Reading an Antibody Interface on Alteromonas Plasmid Stabilization Protein, Round by Round

Target, plasmid stabilization protein from Alteromonas (possibly one domain of it): MSNLTSYLLSKDAENDIREVVRYTLKNWGEKQVKLYRSALRNQFDKIGTNEVVCKYYSKTLPSVKFTIVKEHFIFYISPPNEKPIIIAVLHKSRDMVRHLSSRSKGTLY
Starting binder, an antibody Fv, VH then VL: VH: EVQLVESGGGLVQPGGSLRLSCAASGFLLELYVIHWVRQSPGKGLEWVARIGTVMDVIRYADSVKGRFTISADTSKNTAYLQMNSLRAEDTAIYYCSREGGSYSDGLAYWGQGTLVTVSS VL: DIQMTQSPILLSASVGDRVTITCRASQDISNILAWYQQRTNGSPRLLIYSASTLQSGVPSRFSGSRSGTDFTLTISSLQPEDIADYYCQQNFTLLSTFGAGTKVEIK

The two are predicted to dock like this:
Amino acid sequence: MSNLTSYLLSKDAENDIREVVRYTLKNWGEKQVKLYRSALRNQFDKIGTNEVVCKYYSKTLPSVKFTIVKEHFIFYISPPNEKPIIIAVLHKSRDMVRHLSSRSKGTLY
Amino acid sequence: EVQLVESGGGLVQPGGSLRLSCAASGFLLELYVIHWVRQSPGKGLEWVARIGTVMDVIRYADSVKGRFTISADTSKNTAYLQMNSLRAEDTAIYYCSREGGSYSDGLAYWGQGTLVTVSS
Amino acid sequence: DIQMTQSPILLSASVGDRVTITCRASQDISNILAWYQQRTNGSPRLLIYSASTLQSGVPSRFSGSRSGTDFTLTISSLQPEDIADYYCQQNFTLLSTFGAGTKVEIK
Repeated sequence: MSNLTSYLLSKDAENDIREVVRYTLKNWGEKQVKLYRSALRNQFDKIGTNEVVCKYYSKTLPSVKFTIVKEHFIFYISPPNEKPIIIAVLHKSRDMVRHLSSRSKGTLY
Repeated sequence: EVQLVESGGGLVQPGGSLRLSCAASGFLLELYVIHWVRQSPGKGLEWVARIGTVMDVIRYADSVKGRFTISADTSKNTAYLQMNSLRAEDTAIYYCSREGGSYSDGLAYWGQGTLVTVSS
Repeated sequence: DIQMTQSPILLSASVGDRVTITCRASQDISNILAWYQQRTNGSPRLLIYSASTLQSGVPSRFSGSRSGTDFTLTISSLQPEDIADYYCQQNFTLLSTFGAGTKVEIK
């Protein structure tokens, strides 16, 4: 149930995770998909309970924090008095500025 | 070829239950978002529910919340709509549909629909 | 919830006419709007997504445009096979919504 999580997931982040799953399934199979999905969920839960050591991404996106799981950055925002919102899950090789700049402002719940 | 086939419709009394199935082929269900959309006689399209199976992101229209449950079985490549406490106003053709590739790509694939009639 | 106000409810036009159907969103939805055609006894068919992108296999006489929260489906030259109901849909929020529909008929 969506109200039981300590975080929110944007539609763009859902799309990102779907791409991670597609790539993982193609290259490593269902077992690795389960492990990777669980790793992402565990890290999202830690973001929701404020148990991660976060870093701020850049001065041009000052509210954007991040953490890492395996080969992916997890980007999120923490609005005052609201659950953190996962806004992106991007592979380390991606152009983060381009992808983040185009996101988040209109895809929240 | 991407296909969606709904089944499980029929005649049911008010207060009854029915489970609809959406059998998917030509794509892996776990990689896409599935929607249920219904159409009552003489009315337009009404969005019912969505499931994104990658992180189990589920939402319902207010008109069905608490009575309907969307789910998916990725091992059978099939989505489901469990409908409980059915009312006459739930009488409709129920379609399942899949997003094209992203939430901005529209509902690119549709089944033929299955008829649910709720009548005494 | 985001409301999609679609107009007109009924549109009667002649073959060859340029016809326009509009949807107004109750709040900003970016370009995350799709248009569907539904012929009698048929399933809905995606025509336009992302406000203005033509779906593969859809005739080029169909086009979509956006101005703020106002969205337009245009049929440049109405054909007899375009007799159908037309719906807009926002998928910007997780609570997706359809417009009430427009019935297009030939007079």

The site on the target is mostly helical and carries a lot of charge. Lys11, Asp12, Glu14, Asn15, Arg18 and Arg22 offer charged and polar groups, with Ile17 and Val21 as greasy spots among them. Leu9 and Phe44 add more nonpolar surface, Arg37 and Arg41 bring positive charge, and Tyr109 lies at the chain's end.

In the starting model, VH does most of the work. VH Val54 packs on target Ile17, Arg18 and Val21, while VH Met55 sits against Leu9, Ile17, Arg41 and Phe44. VH Arg50 forms a salt bridge with Glu14, and VH Tyr103 packs on Lys11, Asp12 and Asn15 and hydrogen-bonds to Asp12. On the VL side, Asn91 and Thr93 hydrogen-bond to Lys11, and Leu94 packs on Lys11 and Tyr109.

The structures and the direction of every binding change here are computer predictions, and no experiment has confirmed them. Each round alters the parent sequence, meaning the best design so far, and a change is carried forward only if computed binding goes up.

1. This round makes two mutations in CDR-L3: VL Phe92→Tyr and VL Thr93→Ser. Phe92 packs on target Gly106 and Thr107, and Thr93 gives a backbone hydrogen bond to Lys11. Computed binding holds level, so the parent sequence stays. Tyr92 now rests on Thr107 and Leu108, and Ser93 keeps the hydrogen bond to Lys11. Both swaps are mild, an aromatic for an aromatic and a small hydroxyl residue for another, which probably explains the small effect.

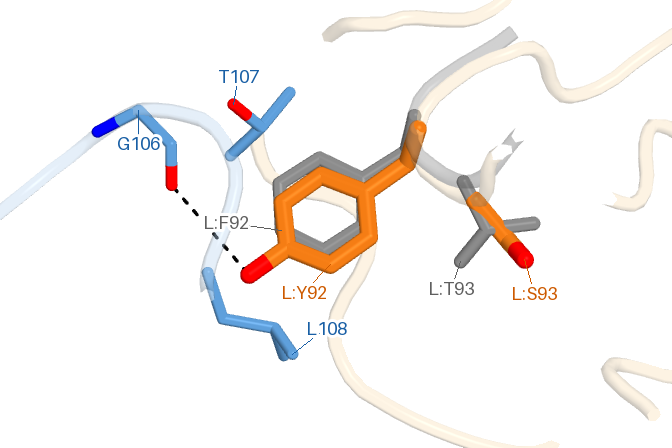
VL Phe92→Tyr and Thr93→Ser near target Gly106, Thr107 and Leu108, with the old side chains in gray, the new ones in orange and the target's residues in blue. Dashes in these pictures mark polar contacts in a single prediction; the text counts only contacts that most of the models share.

2. VH Asp56→Pro, in CDR-H2, is paired with VL Thr93→Gln. Asp56 only grazes target Arg41, and Thr93 holds its backbone hydrogen bond to Lys11. Computed binding goes down sharply, and the parent sequence is kept. The model no longer settles on a trustworthy arrangement of the two proteins, so there are no new contacts to read. Proline removes a negative charge near a positive arginine, which may contribute, but the pair cannot be separated.

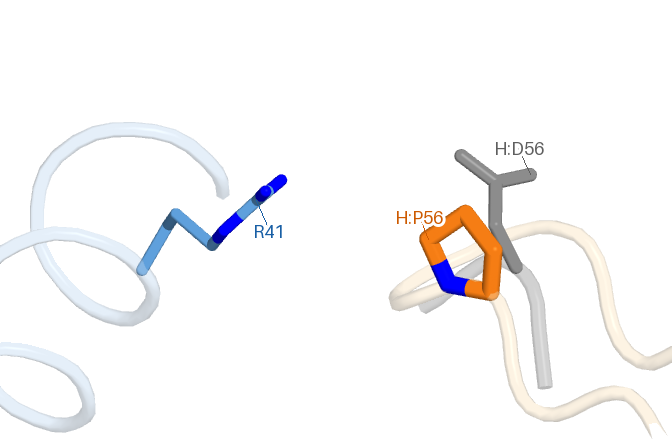
VH Asp56→Pro beside target Arg41.

3. VH Leu28→Arg places a positive charge in CDR-H1, where the leucine lightly touches target Leu25. Computed binding is about the same, and the parent sequence does not change. Arg28 packs on Leu25 and forms a salt bridge with target Glu30, while VL Thr93 picks up packing on Tyr109. The opposite charges suit each other, yet the prediction shows no net benefit. Perhaps the new salt bridge only repays the cost of pulling both charges out of water.

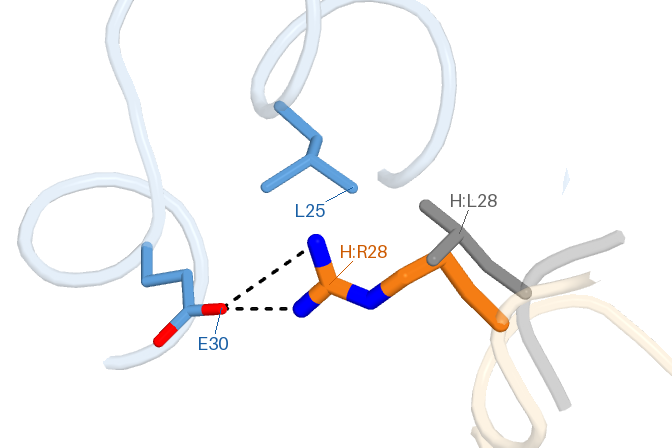
VH Leu28→Arg near target Leu25 and Glu30.

4. Here VH Gly52→Lys in CDR-H2 comes with VL Thr93→Asp. Gly52 has no side chain and makes only slight contact with target Glu14; Thr93 again supplies its backbone hydrogen bond to Lys11. Computed binding drops a long way, leaving the parent sequence in place. No dependable pose emerges for the altered pair. Lysine's long side chain may simply be too much where glycine sat, though Asp93 could share the blame.

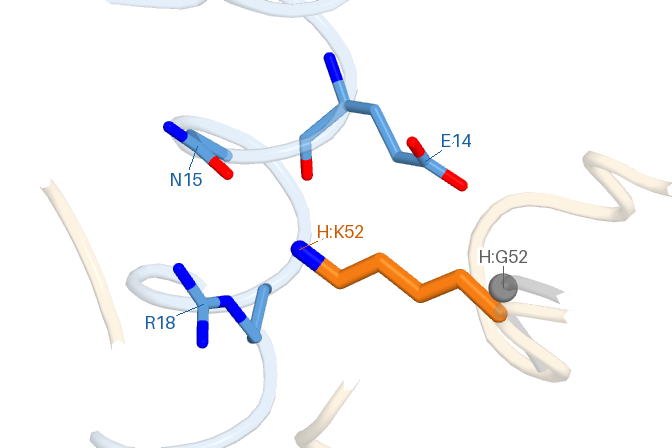
VH Gly52→Lys near target Glu14, Asn15 and Arg18, with the variant laid onto the earlier design's pose.

5. Two CDR-H2 mutations arrive together, VH Val54→Asp and VH Asp56→Asn. Val54 packs on target Ile17, Arg18 and Val21 and gives a backbone hydrogen bond to Arg37, while Asp56 brushes Arg41. The result is a large fall in computed binding, so neither mutation is carried forward. Once more the predicted complex is too uncertain to interpret. A charged aspartate is a likely poor match for the nonpolar Ile17 and Val21, but the loss of charge at position 56 is mixed into the same result.

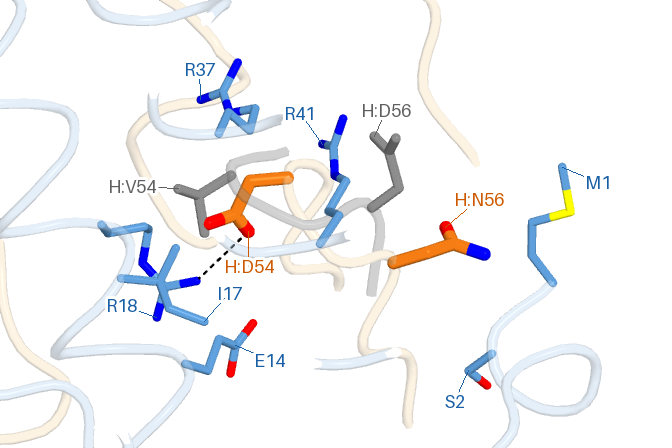
VH Val54→Asp and Asp56→Asn around target Ile17, Arg18, Arg37 and Arg41.

6. VH Val54→Ala tests the same position alone. The valine's contacts are those just described: packing on target Ile17, Arg18 and Val21, plus the backbone hydrogen bond to Arg37. Computed binding goes down, and the parent sequence stands. Ala54 keeps the backbone hydrogen bond but loses the packing, and VH Gly101 also loses its backbone hydrogen bond to Arg18. The likely reason is size, since alanine is too small to cover the nonpolar patch that valine fills.

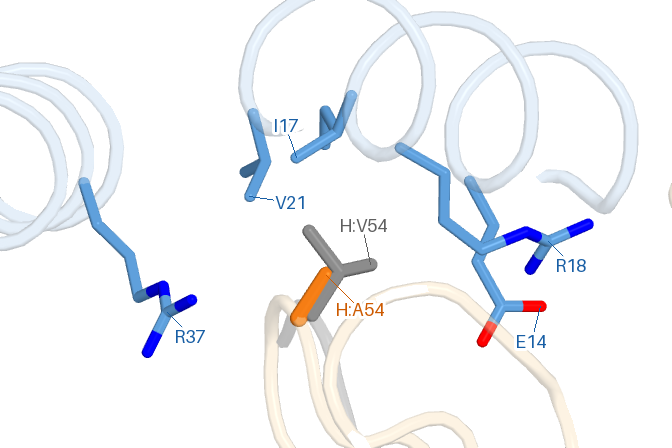
VH Val54→Ala near target Ile17, Arg18, Val21 and Arg37.

7. VH Val57→Ala and VH Arg59→Lys both fall in CDR-H2. Val57 packs on target Glu14, and Arg59 has only a faint contact with Ser2. The pair lowers computed binding, and the parent sequence remains. Ala57 now just skims Glu14, and Lys59 has no lasting contact with the target. Lost side-chain bulk at position 57 is a plausible cause, although the two mutations were not tried separately.

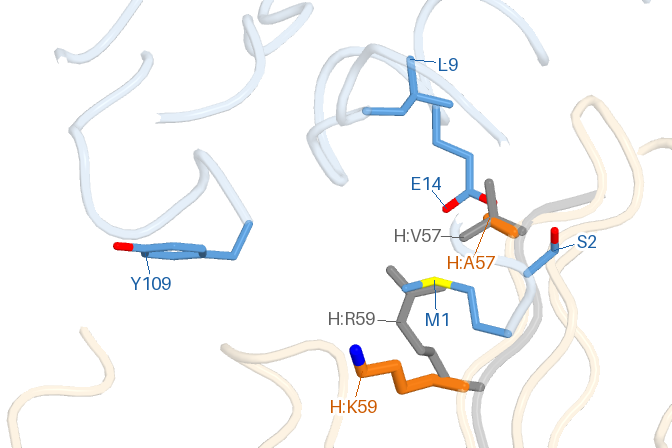
VH Val57→Ala and Arg59→Lys near target Ser2, Leu9 and Glu14.

8. VH Glu30→Gln, in CDR-H1, swaps a negative side chain for a neutral one of similar size. The old glutamate lightly touches target Leu25. Computed binding goes up, and Gln30 joins the parent sequence. It hydrogen-bonds to the target's own Glu30, and VH Val57 gains packing on Leu9. Removing a negative charge close to an acidic target residue probably eases repulsion.

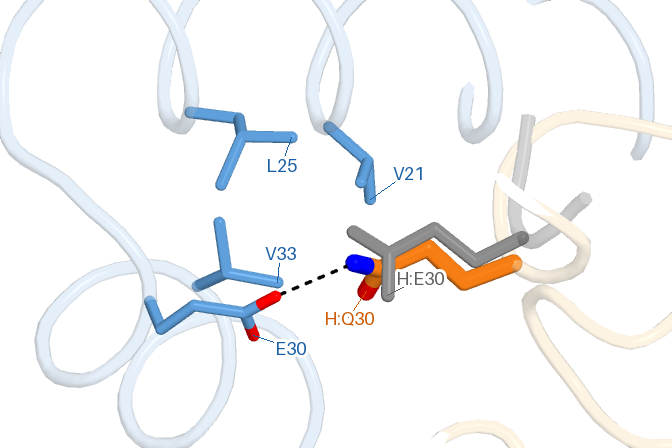
VH Glu30→Gln near target Leu25 and Glu30.

9. VH Val33→Leu in CDR-H1 is combined with VH Gly52→His in CDR-H2. Val33 lightly touches target Glu14 and Arg18, and Gly52 again makes slight contact with Glu14. Computed binding falls steeply, so the parent sequence is unchanged. The model offers no pose that can be relied on. Both new side chains are larger than the ones they replace, so crowding is a reasonable guess, with no way to say which matters more.

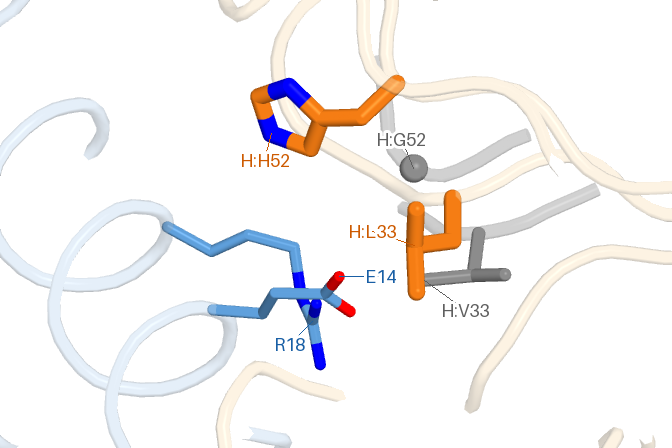
VH Val33→Leu and Gly52→His near target Glu14 and Arg18.

10. Two CDR-H3 neighbors change, VH Ser104→Thr and VH Asp105→Tyr. Neither old residue has a steady contact with the target. Computed binding goes up, and both mutations enter the parent sequence. Tyr105 packs on target Lys11, and its side chain hydrogen-bonds to the Lys11 backbone and to Asp12. VH Tyr103 shifts, gaining a backbone hydrogen bond to Asn15 and another hydrogen bond to Asp16 but losing its packing on Lys11. VH Val57 gives up Leu9, and VH Ser102 its hydrogen bond to Asn15. Thr104 still touches nothing steadily, so the new contacts point toward the tyrosine without proving its share.

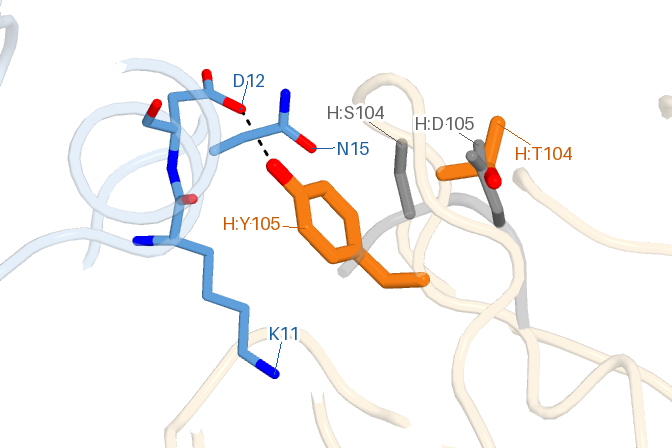
VH Asp105→Tyr and Ser104→Thr near target Lys11, Asp12 and Asn15, with the old binder laid onto the new pose.

11. VH Tyr105→Trp revisits that position, alongside VL Gln27→Val in CDR-L1. Tyr105 has the Lys11 and Asp12 contacts just described, and Gln27 has no steady contact. Computed binding barely moves, and the parent sequence keeps its tyrosine and glutamine. Trp105 packs on Lys11, Asp12 and Asn15 but makes no hydrogen bonds, and Val27 touches nothing lasting. Elsewhere, VH Tyr32 packs on Arg18, and VH Ser102 hydrogen-bonds to Arg18 and Glu19. Broader aromatic packing may offset the lost hydrogen bonds.

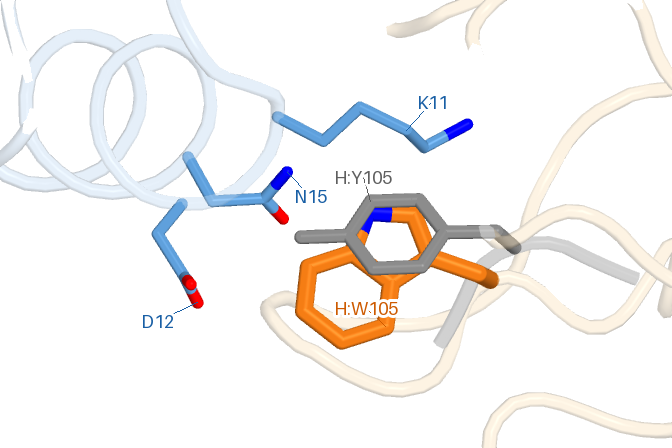
VH Tyr105→Trp near target Lys11, Asp12 and Asn15.

12. VH Arg59→His in CDR-H2 is joined by VL Phe92→His in CDR-L3. Arg59 grazes target Asn3 and Leu8, while Phe92 packs on Gly106, Thr107 and Leu108. Computed binding goes up, and both histidines are carried forward. Their own contacts do not explain it: His59 has no steady partner and His92 only skims Lys11. The gains lie elsewhere, with VH Met55 packing on Arg37 and VH Ser102 packing on and hydrogen-bonding to Glu19. Which histidine matters, and why, stays open.

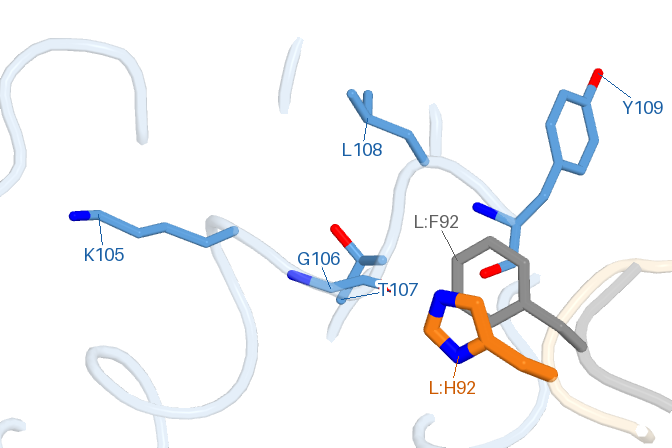
VL Phe92→His near target Gly106, Thr107 and Leu108.

13. VH Tyr105→Leu changes the CDR-H3 tyrosine alone. In the current parent sequence, Tyr105 packs on target Lys11 and Asn15, and its side chain hydrogen-bonds to the Asp12 backbone and to Asp12 and Asn15. Computed binding goes down, so the tyrosine stays. Leu105 hardly meets Lys11 and Asn15. VH Tyr103 gains packing on Glu19 but loses its backbone hydrogen bond to Asn15, and VH Arg50 comes near the like-charged Arg18. Leucine has neither an aromatic ring nor a hydroxyl, a likely handicap on this polar surface.

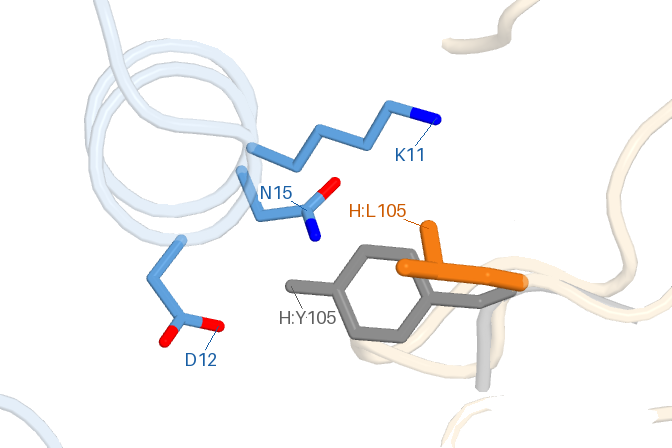
VH Tyr105→Leu near target Lys11, Asp12 and Asn15.

14. VH Gly52→Trp, in CDR-H2, is paired with VL Leu94→Ile in CDR-L3. Gly52 barely reaches target Glu14, and Leu94 packs on Tyr109. Computed binding falls heavily, and the parent sequence holds. Trp52 does pack on Glu14, Ile17 and Arg18, but VH Val54 loses Ile17 and Arg18, and VH Leu31 loses Arg22. Ile94 still packs on Tyr109. The bulky tryptophan probably displaces neighbors that were already well placed.

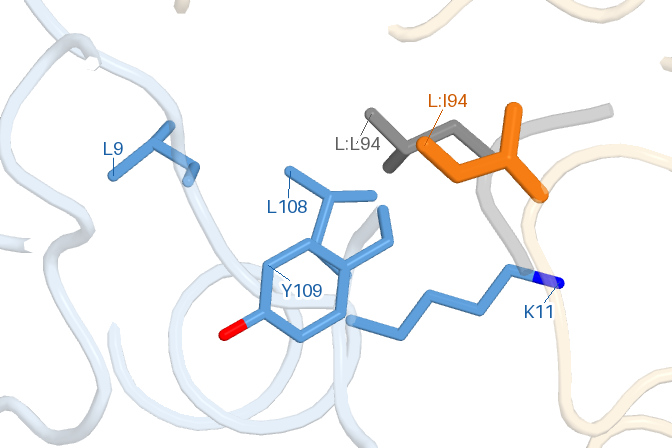
VL Leu94→Ile near target Lys11, Leu108 and Tyr109.

15. VL Leu94→Thr exchanges a nonpolar side chain for a smaller, polar one. Leu94 packs on target Tyr109. Computed binding is essentially unchanged, and the parent sequence keeps its leucine. Thr94 still packs on Tyr109 and adds a hydrogen bond between the two backbones, while VH Met55 loses its packing on Arg37. These modest changes may cancel out.

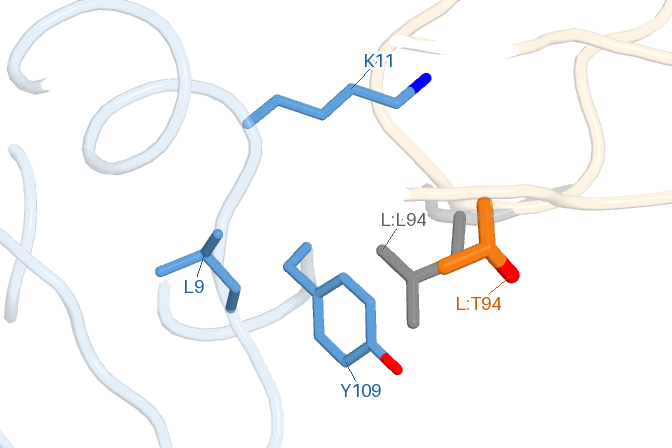
VL Leu94→Thr near target Lys11 and Tyr109.

16. VH Tyr103→Met acts in the middle of CDR-H3. Tyr103 packs on target Asn15, gives it a backbone hydrogen bond, and uses its side chain to hydrogen-bond to Asp16 and to the Asp16 backbone. Computed binding plunges, and the parent sequence is retained. Met103 keeps both contacts with Asn15 but neither hydrogen bond to Asp16. VH Tyr105 loses its hydrogen bond to the Asp12 backbone, and VH Met55 its packing on Arg37. VH Ile58 gains a backbone hydrogen bond to Ser2 and VL Leu94 gains packing on Lys11. Methionine has no hydroxyl to replace tyrosine's, which is the probable root of the loss.

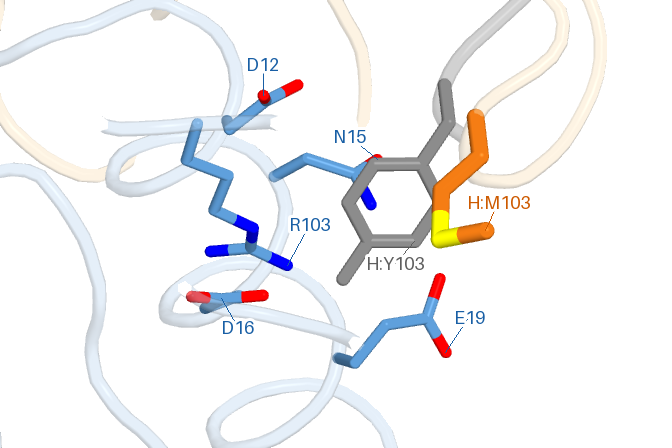
VH Tyr103→Met near target Asn15, Asp16 and Glu19.

17. VH Ile58→Asp puts a negative charge at the edge of CDR-H2, where the isoleucine just touches target Ser2. Computed binding stays put, as does the parent sequence. Asp58 makes a backbone hydrogen bond and a second hydrogen bond, both to Ser2. At such a lightly used position, the added polar contacts may be worth little more than the cost of taking the charge out of water.

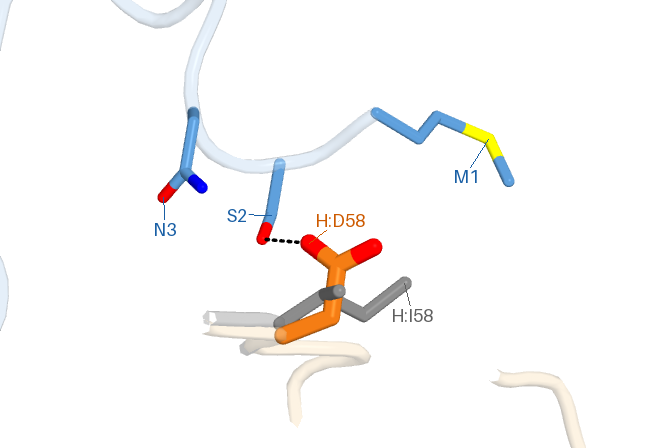
VH Ile58→Asp near target Ser2 and Asn3.

18. VH His59→Arg restores the starting residue at that position, together with VL Leu94→Tyr. His59 has no steady contact, and Leu94 packs on target Tyr109. Computed binding shows no real change, and the parent sequence is not updated. Arg59 is also without a lasting partner. Tyr94 trades Tyr109 for packing on Lys11 and a side-chain hydrogen bond to the Leu9 backbone, while VH Val54 loses its packing on Arg18. The new contacts and the lost ones may roughly balance.

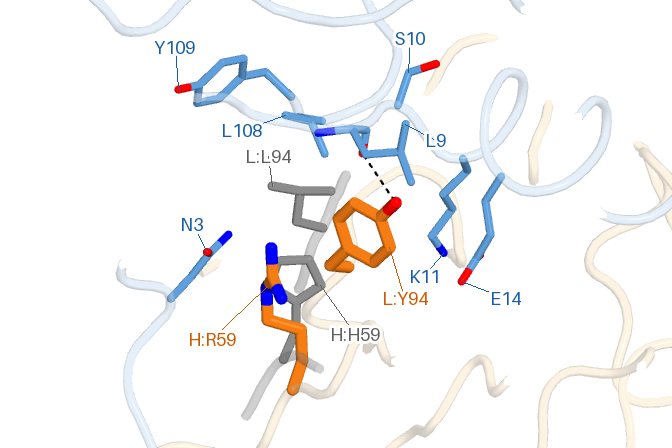
VL Leu94→Tyr and VH His59→Arg near target Leu9, Lys11 and Tyr109.

The best design overall is therefore the parent sequence set in round 12. It carries VH Glu30→Gln, Arg59→His, Ser104→Thr and Asp105→Tyr, with VL Phe92→His, and its computed binding is far above that of the starting design.

Final design, VH then VL: VH: EVQLVESGGGLVQPGGSLRLSCAASGFLLQLYVIHWVRQSPGKGLEWVARIGTVMDVIHYADSVKGRFTISADTSKNTAYLQMNSLRAEDTAIYYCSREGGSYTYGLAYWGQGTLVTVSS VL: DIQMTQSPILLSASVGDRVTITCRASQDISNILAWYQQRTNGSPRLLIYSASTLQSGVPSRFSGSRSGTDFTLTISSLQPEDIADYYCQQNHTLLSTFGAGTKVEIK

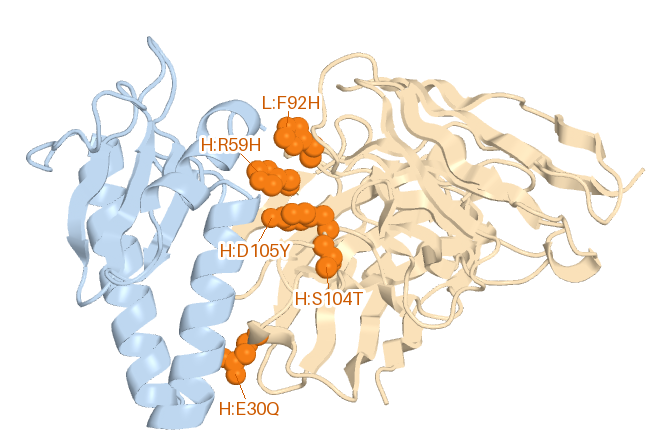
The whole final complex, with the target in pale blue, the binder in pale orange and the side chains that differ from the start as orange spheres.

What does this target want from a binder? The predictions favor a nonpolar center in CDR-H2. VH Val54 should stay nonpolar and large enough to cover target Ile17 and Val21: alanine weakens computed binding, and aspartate fares far worse, though alongside a second mutation. VH Met55 fills the neighboring surface around Leu9, Ile17 and Phe44, and VH Val57 seems to need its bulk, with the caveat that its alanine test was a paired one.

Around that center, charge should be matched. VH Arg50 pairs with Glu14, and in the final model VH Asp56 forms salt bridges with Arg37 and Arg41. Both replacements of Asp56 came with large predicted losses, but always in company. Near the target's Glu30, a neutral glutamine is favored over glutamate, while a nearby arginine at VH 28 adds a salt bridge without predicted gain.

In CDR-H3, two aromatic residues carry the load. VH Tyr103 reaches Asn15 and Asp16, and methionine is a poor stand-in. VH Tyr105 covers Lys11, Asp12 and Asn15; tryptophan appears tolerable there, but leucine does not.

The VL side looks more forgiving at position 94, where threonine and tyrosine hold level. At VL Thr93, serine is tolerated, while glutamine and aspartate appear only in pairs that fail badly in the predictions. The main thing to avoid is a large side chain at VH Gly52: lysine, histidine and tryptophan all coincide with steep predicted losses, though each had a partner mutation. The benefit of the two histidines remains unexplained, so it is better treated as an observation than as a rule.